User: The target is the DNA topology modulation protein FlaR from Eubacteriales.

Target sequence: MKITVLGYAGSGKTYLSDYISEKKNIPVLHLDEIKWDKEWNPIDDSLVLPQVSDFMAKDRWIIDGYYKYLFYDERLEKADMIVLLLLPRLTCFYRAVKRTKSRRQDGYKNDLNRWFVKFTLFGCRNKERRQSYAEIVEKYKDKTIVLKSQRQVSEFMKSI

Starting minibinder: MTIEELLRLIFGGPNPSPDDEATTKKYLAAVDDDDDEDDISDELEAEKEALVDKQLDVILKVLN

In silico complex, binder last:
Amino acid sequence: MKITVLGYAGSGKTYLSDYISEKKNIPVLHLDEIKWDKEWNPIDDSLVLPQVSDFMAKDRWIIDGYYKYLFYDERLEKADMIVLLLLPRLTCFYRAVKRTKSRRQDGYKNDLNRWFVKFTLFGCRNKERRQSYAEIVEKYKDKTIVLKSQRQVSEFMKSI
Amino acid sequence: MTIEELLRLIFGGPNPSPDDEATTKKYLAAVDDDDDEDDISDELEAEKEALVDKQLDVILKVLN
């Protein structure tokens, strides 16, 4: 069972991916955790790309994250299921703020700045991102699950 | 004006009571701030972003 999880910043992708991983005993890779260090500096692609390709060689996996240069098309094609977490803008924003404030205590750099506000409210759901998700629904209709509310997320979690 | 009230004004949601975090979360999830089926125009999106830009210093002060 191979699962690709995508969605807006603050939508709960990490939580859902961890839940599925624990319940089904499927290994999970969170792309954010291997792409960035604790100071939010990017890790070199020569180090990240092999980690992703090696992980994708497993018979069973969950991968969450957008990052098109990290085998995005292959993650979509090889997935048995694609989950899109397209939750409302303000819900995602407040979750992202709360999560970021909690991470200040973990030694992460404070990132409640101009970029955070603009990306969380607009950038992660801009035209290019919306077109990418629409293309997934069109091309992979039979294996794509779209979740647009916390109620739908909860019902999906109960079904697995 | 709270950040929540400002964002509600910009994105057109009702004003929630901020009695506690769990109540606010439940209210936000119930309101559905995508008020139609994702048919929002690029012009409306840009207008909302411009409004946020005008208030960004206030937003950042409240967040920090």
């Amino acid at each position: 069972m191979k699962i690709t999880v995508l969605g807006y910043a603050g939508s709960g992708k990490t939580y859902l991916s961890d839940y599925i991983s624990e319940k089904k005993n499927i290994p999970v890779l969170h792309l954010d955790e291997i792409k960035w260090d604790k100071e939010w500096n990017p890790i070199d692609d020569s180090l990240v790309l092999p980690q992703v390709s090696d992980f994708m060689a497993k018979d069973r996996w969950i991968i969450d994250g957008y990052y098109k240069y990290l085998f995005y098309d292959e993650r979509l094609e090889k997935a048995d299921m694609i989950v899109l977490l397209l939750l409302p803008r303000l819900t995602c924003f407040y979750r992202a703020v709360k999560r970021t404030k909690s991470r200040r205590q973990d030694g992460y750099k404070n990132d409640l700045n101009r970029w955070f506000v603009k990306f969380t409210l607009f950038g992660c759901r801009n035209k290019e991102r919306r077109q990418s998700y629409a293309e997934i629904v069109e091309k992979y209709k039979d294996k794509t699950i779209v979740l647009k509310s916390q109620r739908q997320v909860s019902e999906f979690m109960k079904s697995i | 004006m709270t950040i929540e009230e400002l964002l509600r004004l910009i994105f057109g949601g009702p004003n929630p009571s901020p009695d506690d975090e769990a109540t606010t979360k439940k209210y936000l999830a119930a309101v559905d701030d995508d008020d139609d089926e994702d048919d929002i125009s690029d012009e409306l999106e840009a207008e909302k972003e411009a409004l946020v830009d005008k208030q960004l210093d206030v937003i950042l002060k409240v967040l920090n």

All structures and outcomes here are computed predictions, not laboratory measurements. How does L28F+I59V fare?

Expert: The calculation disfavors it. Binder L28, in helix 2, has no lasting target contact, while I59 in helix 3 rests against target V117. Valine may shorten that reach, but the design cannot be placed reliably, so the cause is uncertain. The starting binder remains the reference.

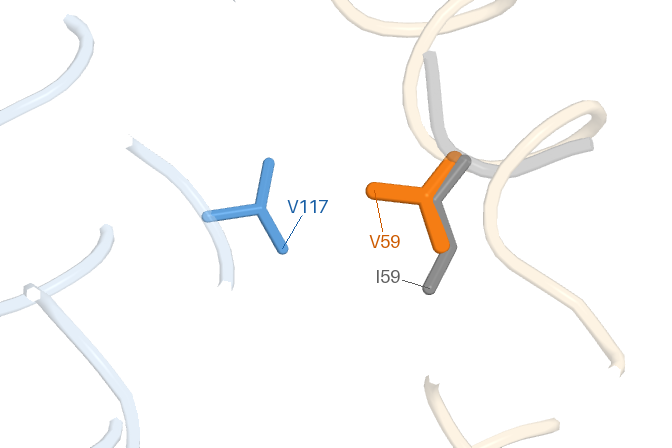
I59V beside target V117, with the old side chain gray, the new one orange and target residues blue. Dashes in these pictures mark polar contacts in a single prediction; only those that persist from model to model count as bonds in the text.

User: What about D53E+N64E?

Expert: The score is essentially unchanged, so the reference stays. In helix 3, the longer E53 keeps the salt bridge to target K118 and also reaches R114. At the C-terminus, E64 gives up hydrogen bonds to target N110 and the L112 backbone, and only grazes K101. Gains and losses may cancel.

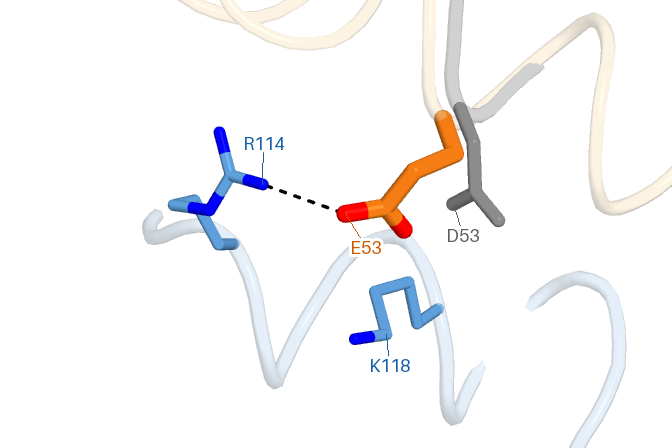
D53E with target R114 and K118.

User: And K48L+L56I, both in helix 3?

Expert: Predicted affinity increases, and this becomes the reference. Where K48 only brushes target F122, leucine packs against it, plausibly a better match for an aromatic ring. I56 retains the contacts with target R114 and V117. The pose also shifts, so neither edit can take sole credit.

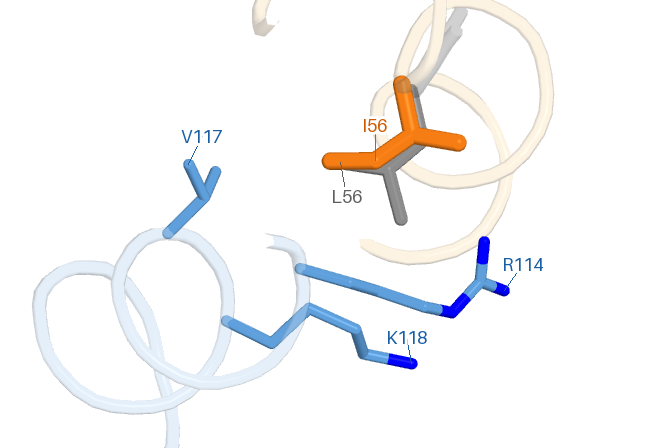
L56I with target R114, V117 and K118.

User: What does Y27R+E45K+N64F do?

Expert: It is far inferior by the score, with no dependable pose. Binder Y27, in helix 2, lies lightly against target R89 and L90, and E45, in helix 3, pairs with target R89 and R130. Positive charges there probably repel those arginines. F64 also lacks asparagine's hydrogen-bonding side chain.

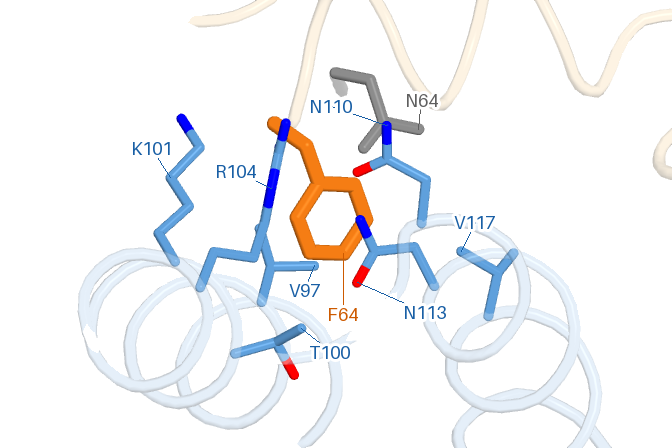
N64F with target residues including K101, R104, N110 and N113.

User: How about D42R+L63R, in helix 3?

Expert: The calculation strongly disfavors it and finds no reliable placement. Binder D42 forms salt bridges with target K127 and R130, while L63 nestles against target F93, V97 and L112. Arginine likely suits neither the positive site nor the hydrophobic one.

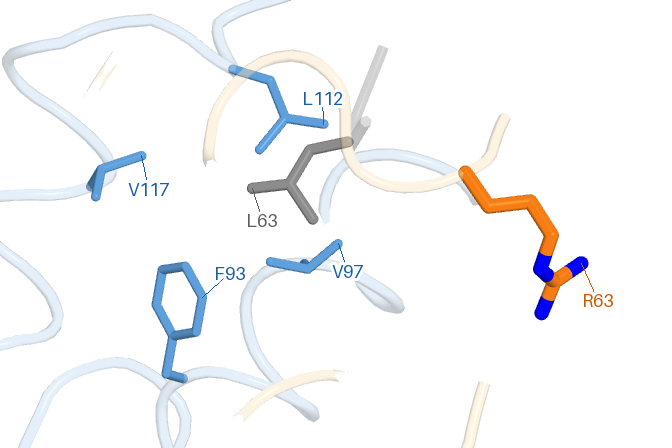
L63R, overlaid on the earlier design's pose, with target F93, V97, L112 and V117.

User: What happens with L7I+I10V+E21K?

Expert: This design is superior by the score and becomes the reference. In helix 1, I7 still meets target L90, and the smaller V10 keeps F93 but loses L121. Position 21, in helix 2, stays off the interface. Binder D38 gains a salt bridge to target K148, which may help, though the contacts single out no edit.

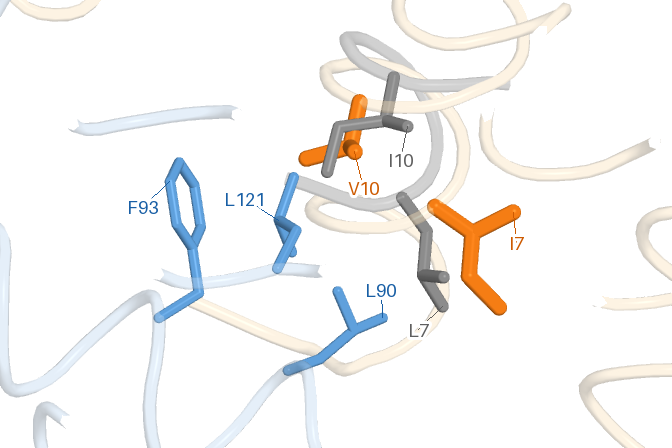
I10V and L7I with target L90, F93 and L121.

User: And Y27D+L60D?

Expert: Predicted affinity decreases sharply, and the pose becomes uncertain. In the reference, Y27 leans on target L90, and L60, in helix 3, lies against target L112, N113 and R114. Short, charged aspartates probably cannot replace that packing, even near an arginine.

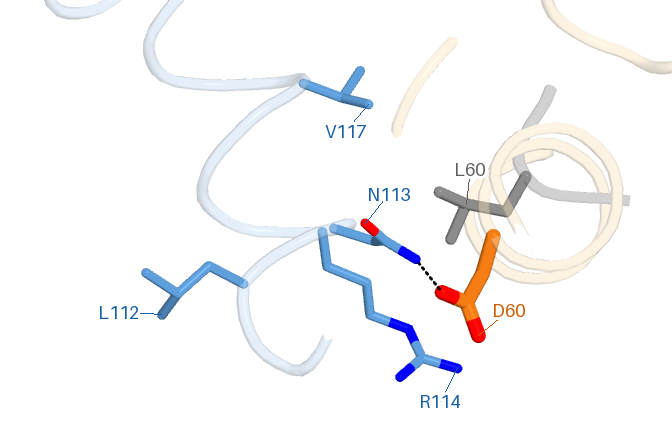
L60D with target L112, N113, R114 and V117.

User: What about E37K+D38F+L48G?

Expert: It is disfavored by the calculation. In the loop before helix 3, K37 loses glutamate's salt bridges to target R89 and R125, and F38 trades the bridge to K148 for packing on L86. G48 hardly reaches target F122. Any of these losses could contribute.

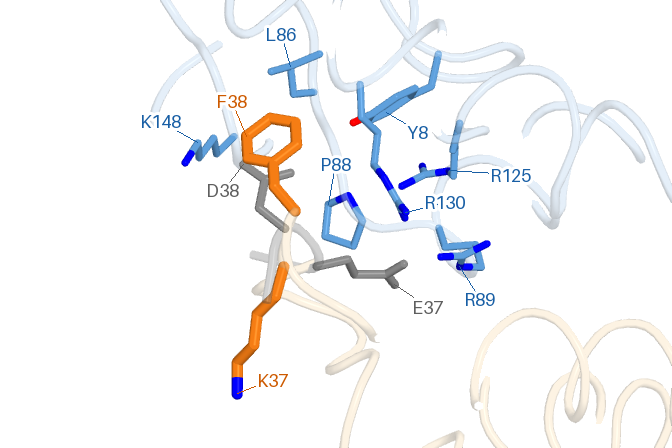
D38F and E37K with target residues including L86, R89, R125 and K148.

User: How does I3Q+V31L compare?

Expert: The calculation favors it, making it the new reference. Q3, in helix 1, gives up isoleucine's contact with target L90, and loop position 31 has no persistent contact before or after. Binder E37 even loses its bridge to target R125, so the contacts do not explain the gain.

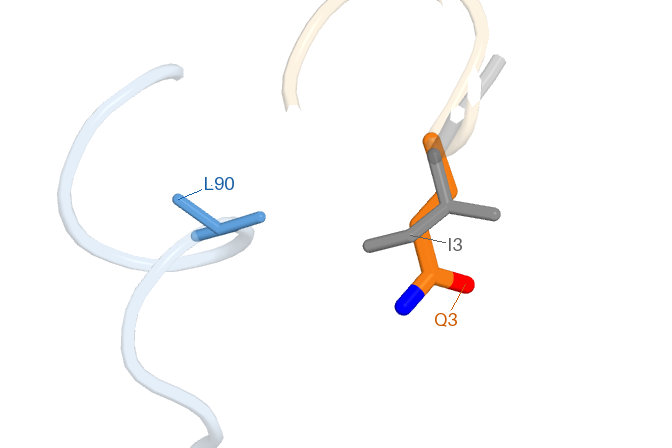
I3Q with target L90.

User: What does L6W+Y27W+D57E give?

Expert: A large decrease in predicted affinity. In helix 1, W6 moves from leucine's target partners, L90 and Y94, to F93, Y94 and V97, while W27 presses on R89 and L90. In helix 3, E57 loses the salt bridge to target R114. The bulky rings may disturb the fit, since binder M1, V10 and D35 also lose contacts.

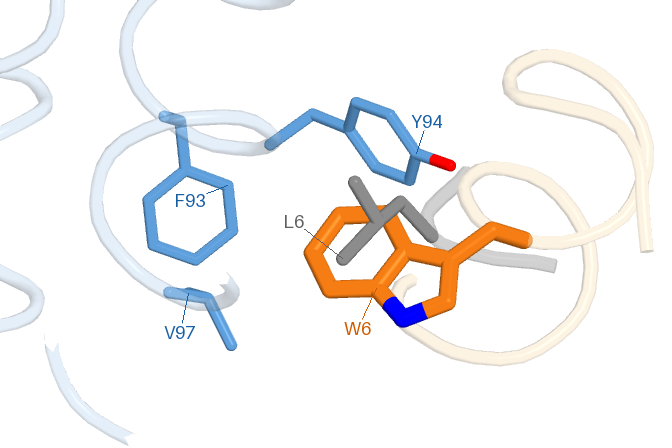
L6W with target F93, Y94 and V97, the old binder overlaid on the new pose.

User: And K26L+E37P+E45I?

Expert: By the score, it is much inferior. Position 26, in helix 2, remains out of contact. P37 lies against target P88 and K148, and I45 only skims R89 and F122. Both give up salt bridges to target R89, suggesting that this arginine needs acidic partners.

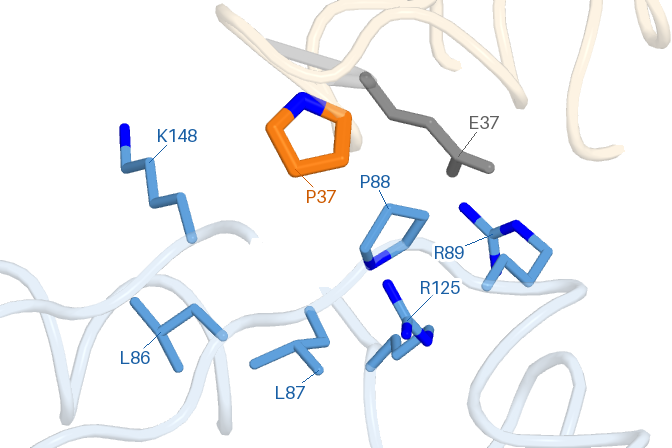
E37P with target residues including P88, R89, R125 and K148.

User: How about R8K+T24V?

Expert: Predicted affinity increases, and both edits join the reference. Neither position 8, in helix 1, nor position 24, in helix 2, holds a target contact before or after. Binder E37 regains its bridge to target R125, so the benefit may be indirect.

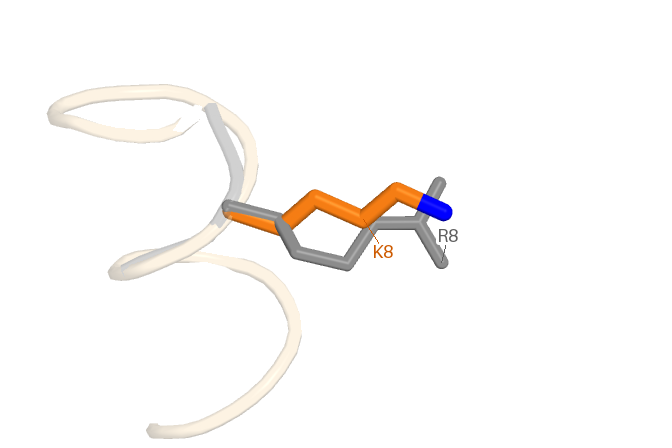
R8K, with no target residue near enough to draw.

User: What about A50S+L51V+Q55D?

Expert: The calculation disfavors it. These helix 3 positions have no stable target contacts in either design, so the interface offers no clear explanation. The new residues generally favor helices less, which might unsettle the binder.

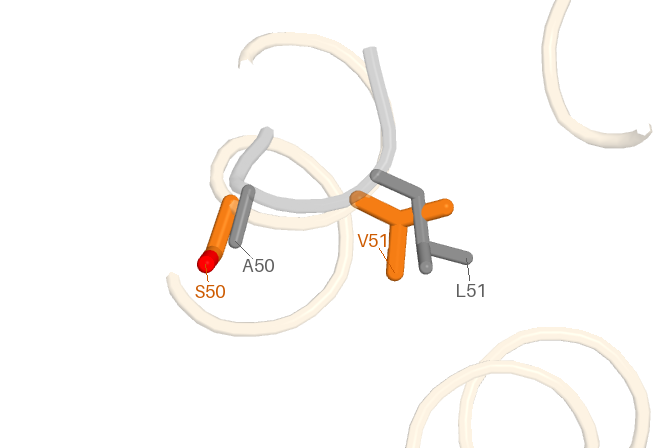
A50S and L51V, with no target residue near enough to draw.

User: And S17T+P18E+A50S?

Expert: It is about level by the score, and the reference stands. Loop position 17, position 18 in helix 2 and position 50 all stay clear of the target, although binder E37 loses its bridge to target R125.

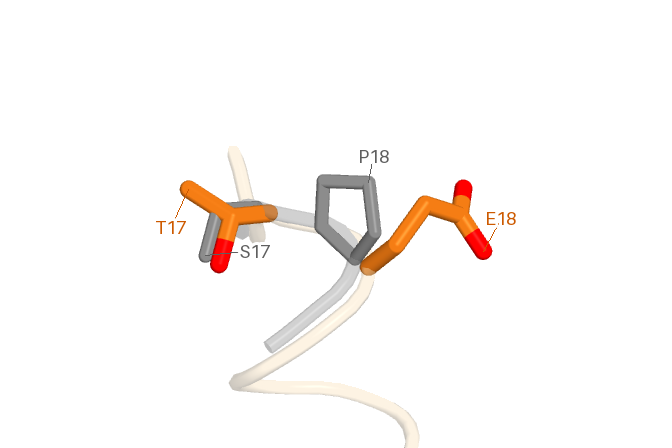
S17T and P18E, with no target residue in drawing range.

User: What does V10A+E49V do?

Expert: Predicted affinity decreases. In the current reference, V10 touches target L90, F93 and L121, and the smaller alanine loses L90. In helix 3, V49 keeps target F122 but forfeits glutamate's packing and salt bridge with K118. Either loss could matter.

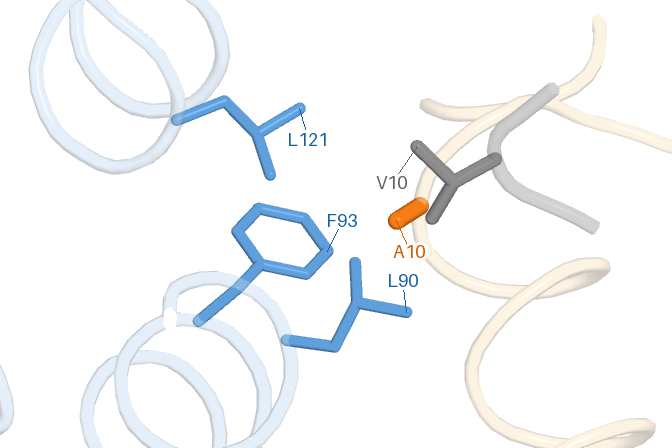
V10A with target L90, F93 and L121.

User: And S17T+P18E alone?

Expert: Predicted affinity barely moves, and neither residue engages the target. The result is similar with or without A50S, so that edit looks neutral, pointing to L51V, Q55D or the combination in the earlier decrease.

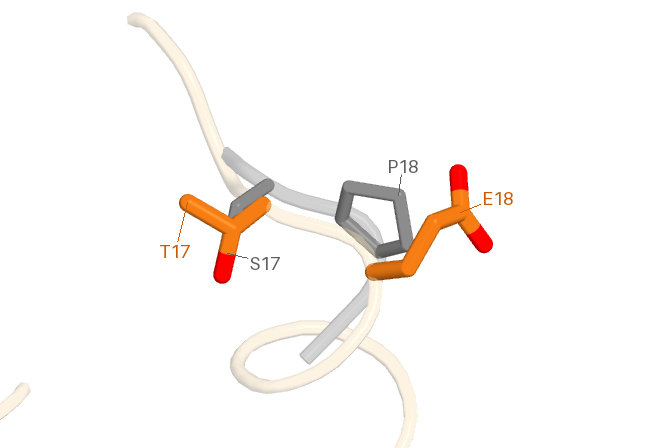
S17T and P18E, with no target residue close enough to show.

User: Which design is best overall, and what does this target want?

Expert: The best is the reference carrying I3Q+L7I+R8K+I10V+E21K+T24V+V31L+K48L+L56I. It is far superior to the start by the score, with a confidently predicted interface.

Final sequence: MTQEELIKLVFGGPNPSPDDKATVKKYLAALDDDDDEDDISDELEAELEALVDKQIDVILKVLN

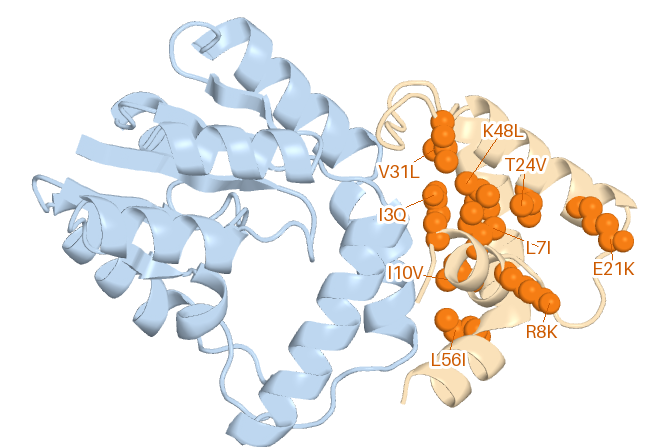
The final complex, with the target pale blue, the binder pale orange and side chains that differ from the start as orange spheres.

The predictions favor aliphatic side chains on the target's hydrophobic surface. Binder L6 and V10 cover the patch around target L90, F93 and Y94, while L48 and V52 meet target F122. Binder I56 and I59 rest on target V117, L60 on N113 and R114, and L63 on F93 and V97. Binder N64 finishes the interface with hydrogen bonds to target R104, N110 and the L112 backbone.

They also favor acidic partners for the target's positive residues: binder E37 and E45 for R89, D36 and D38 for K148, D42 for K127, E49 and D53 for K118, and D57 for R114.

The calculation disfavors designs that reverse or remove the charges at 37, 38, 42, 45 or 49, put charges at 60 or 63, place tryptophans at 6 and 27, or shrink 10 to alanine or 48 to glycine. These edits all come in combinations, so each individual role remains an inference.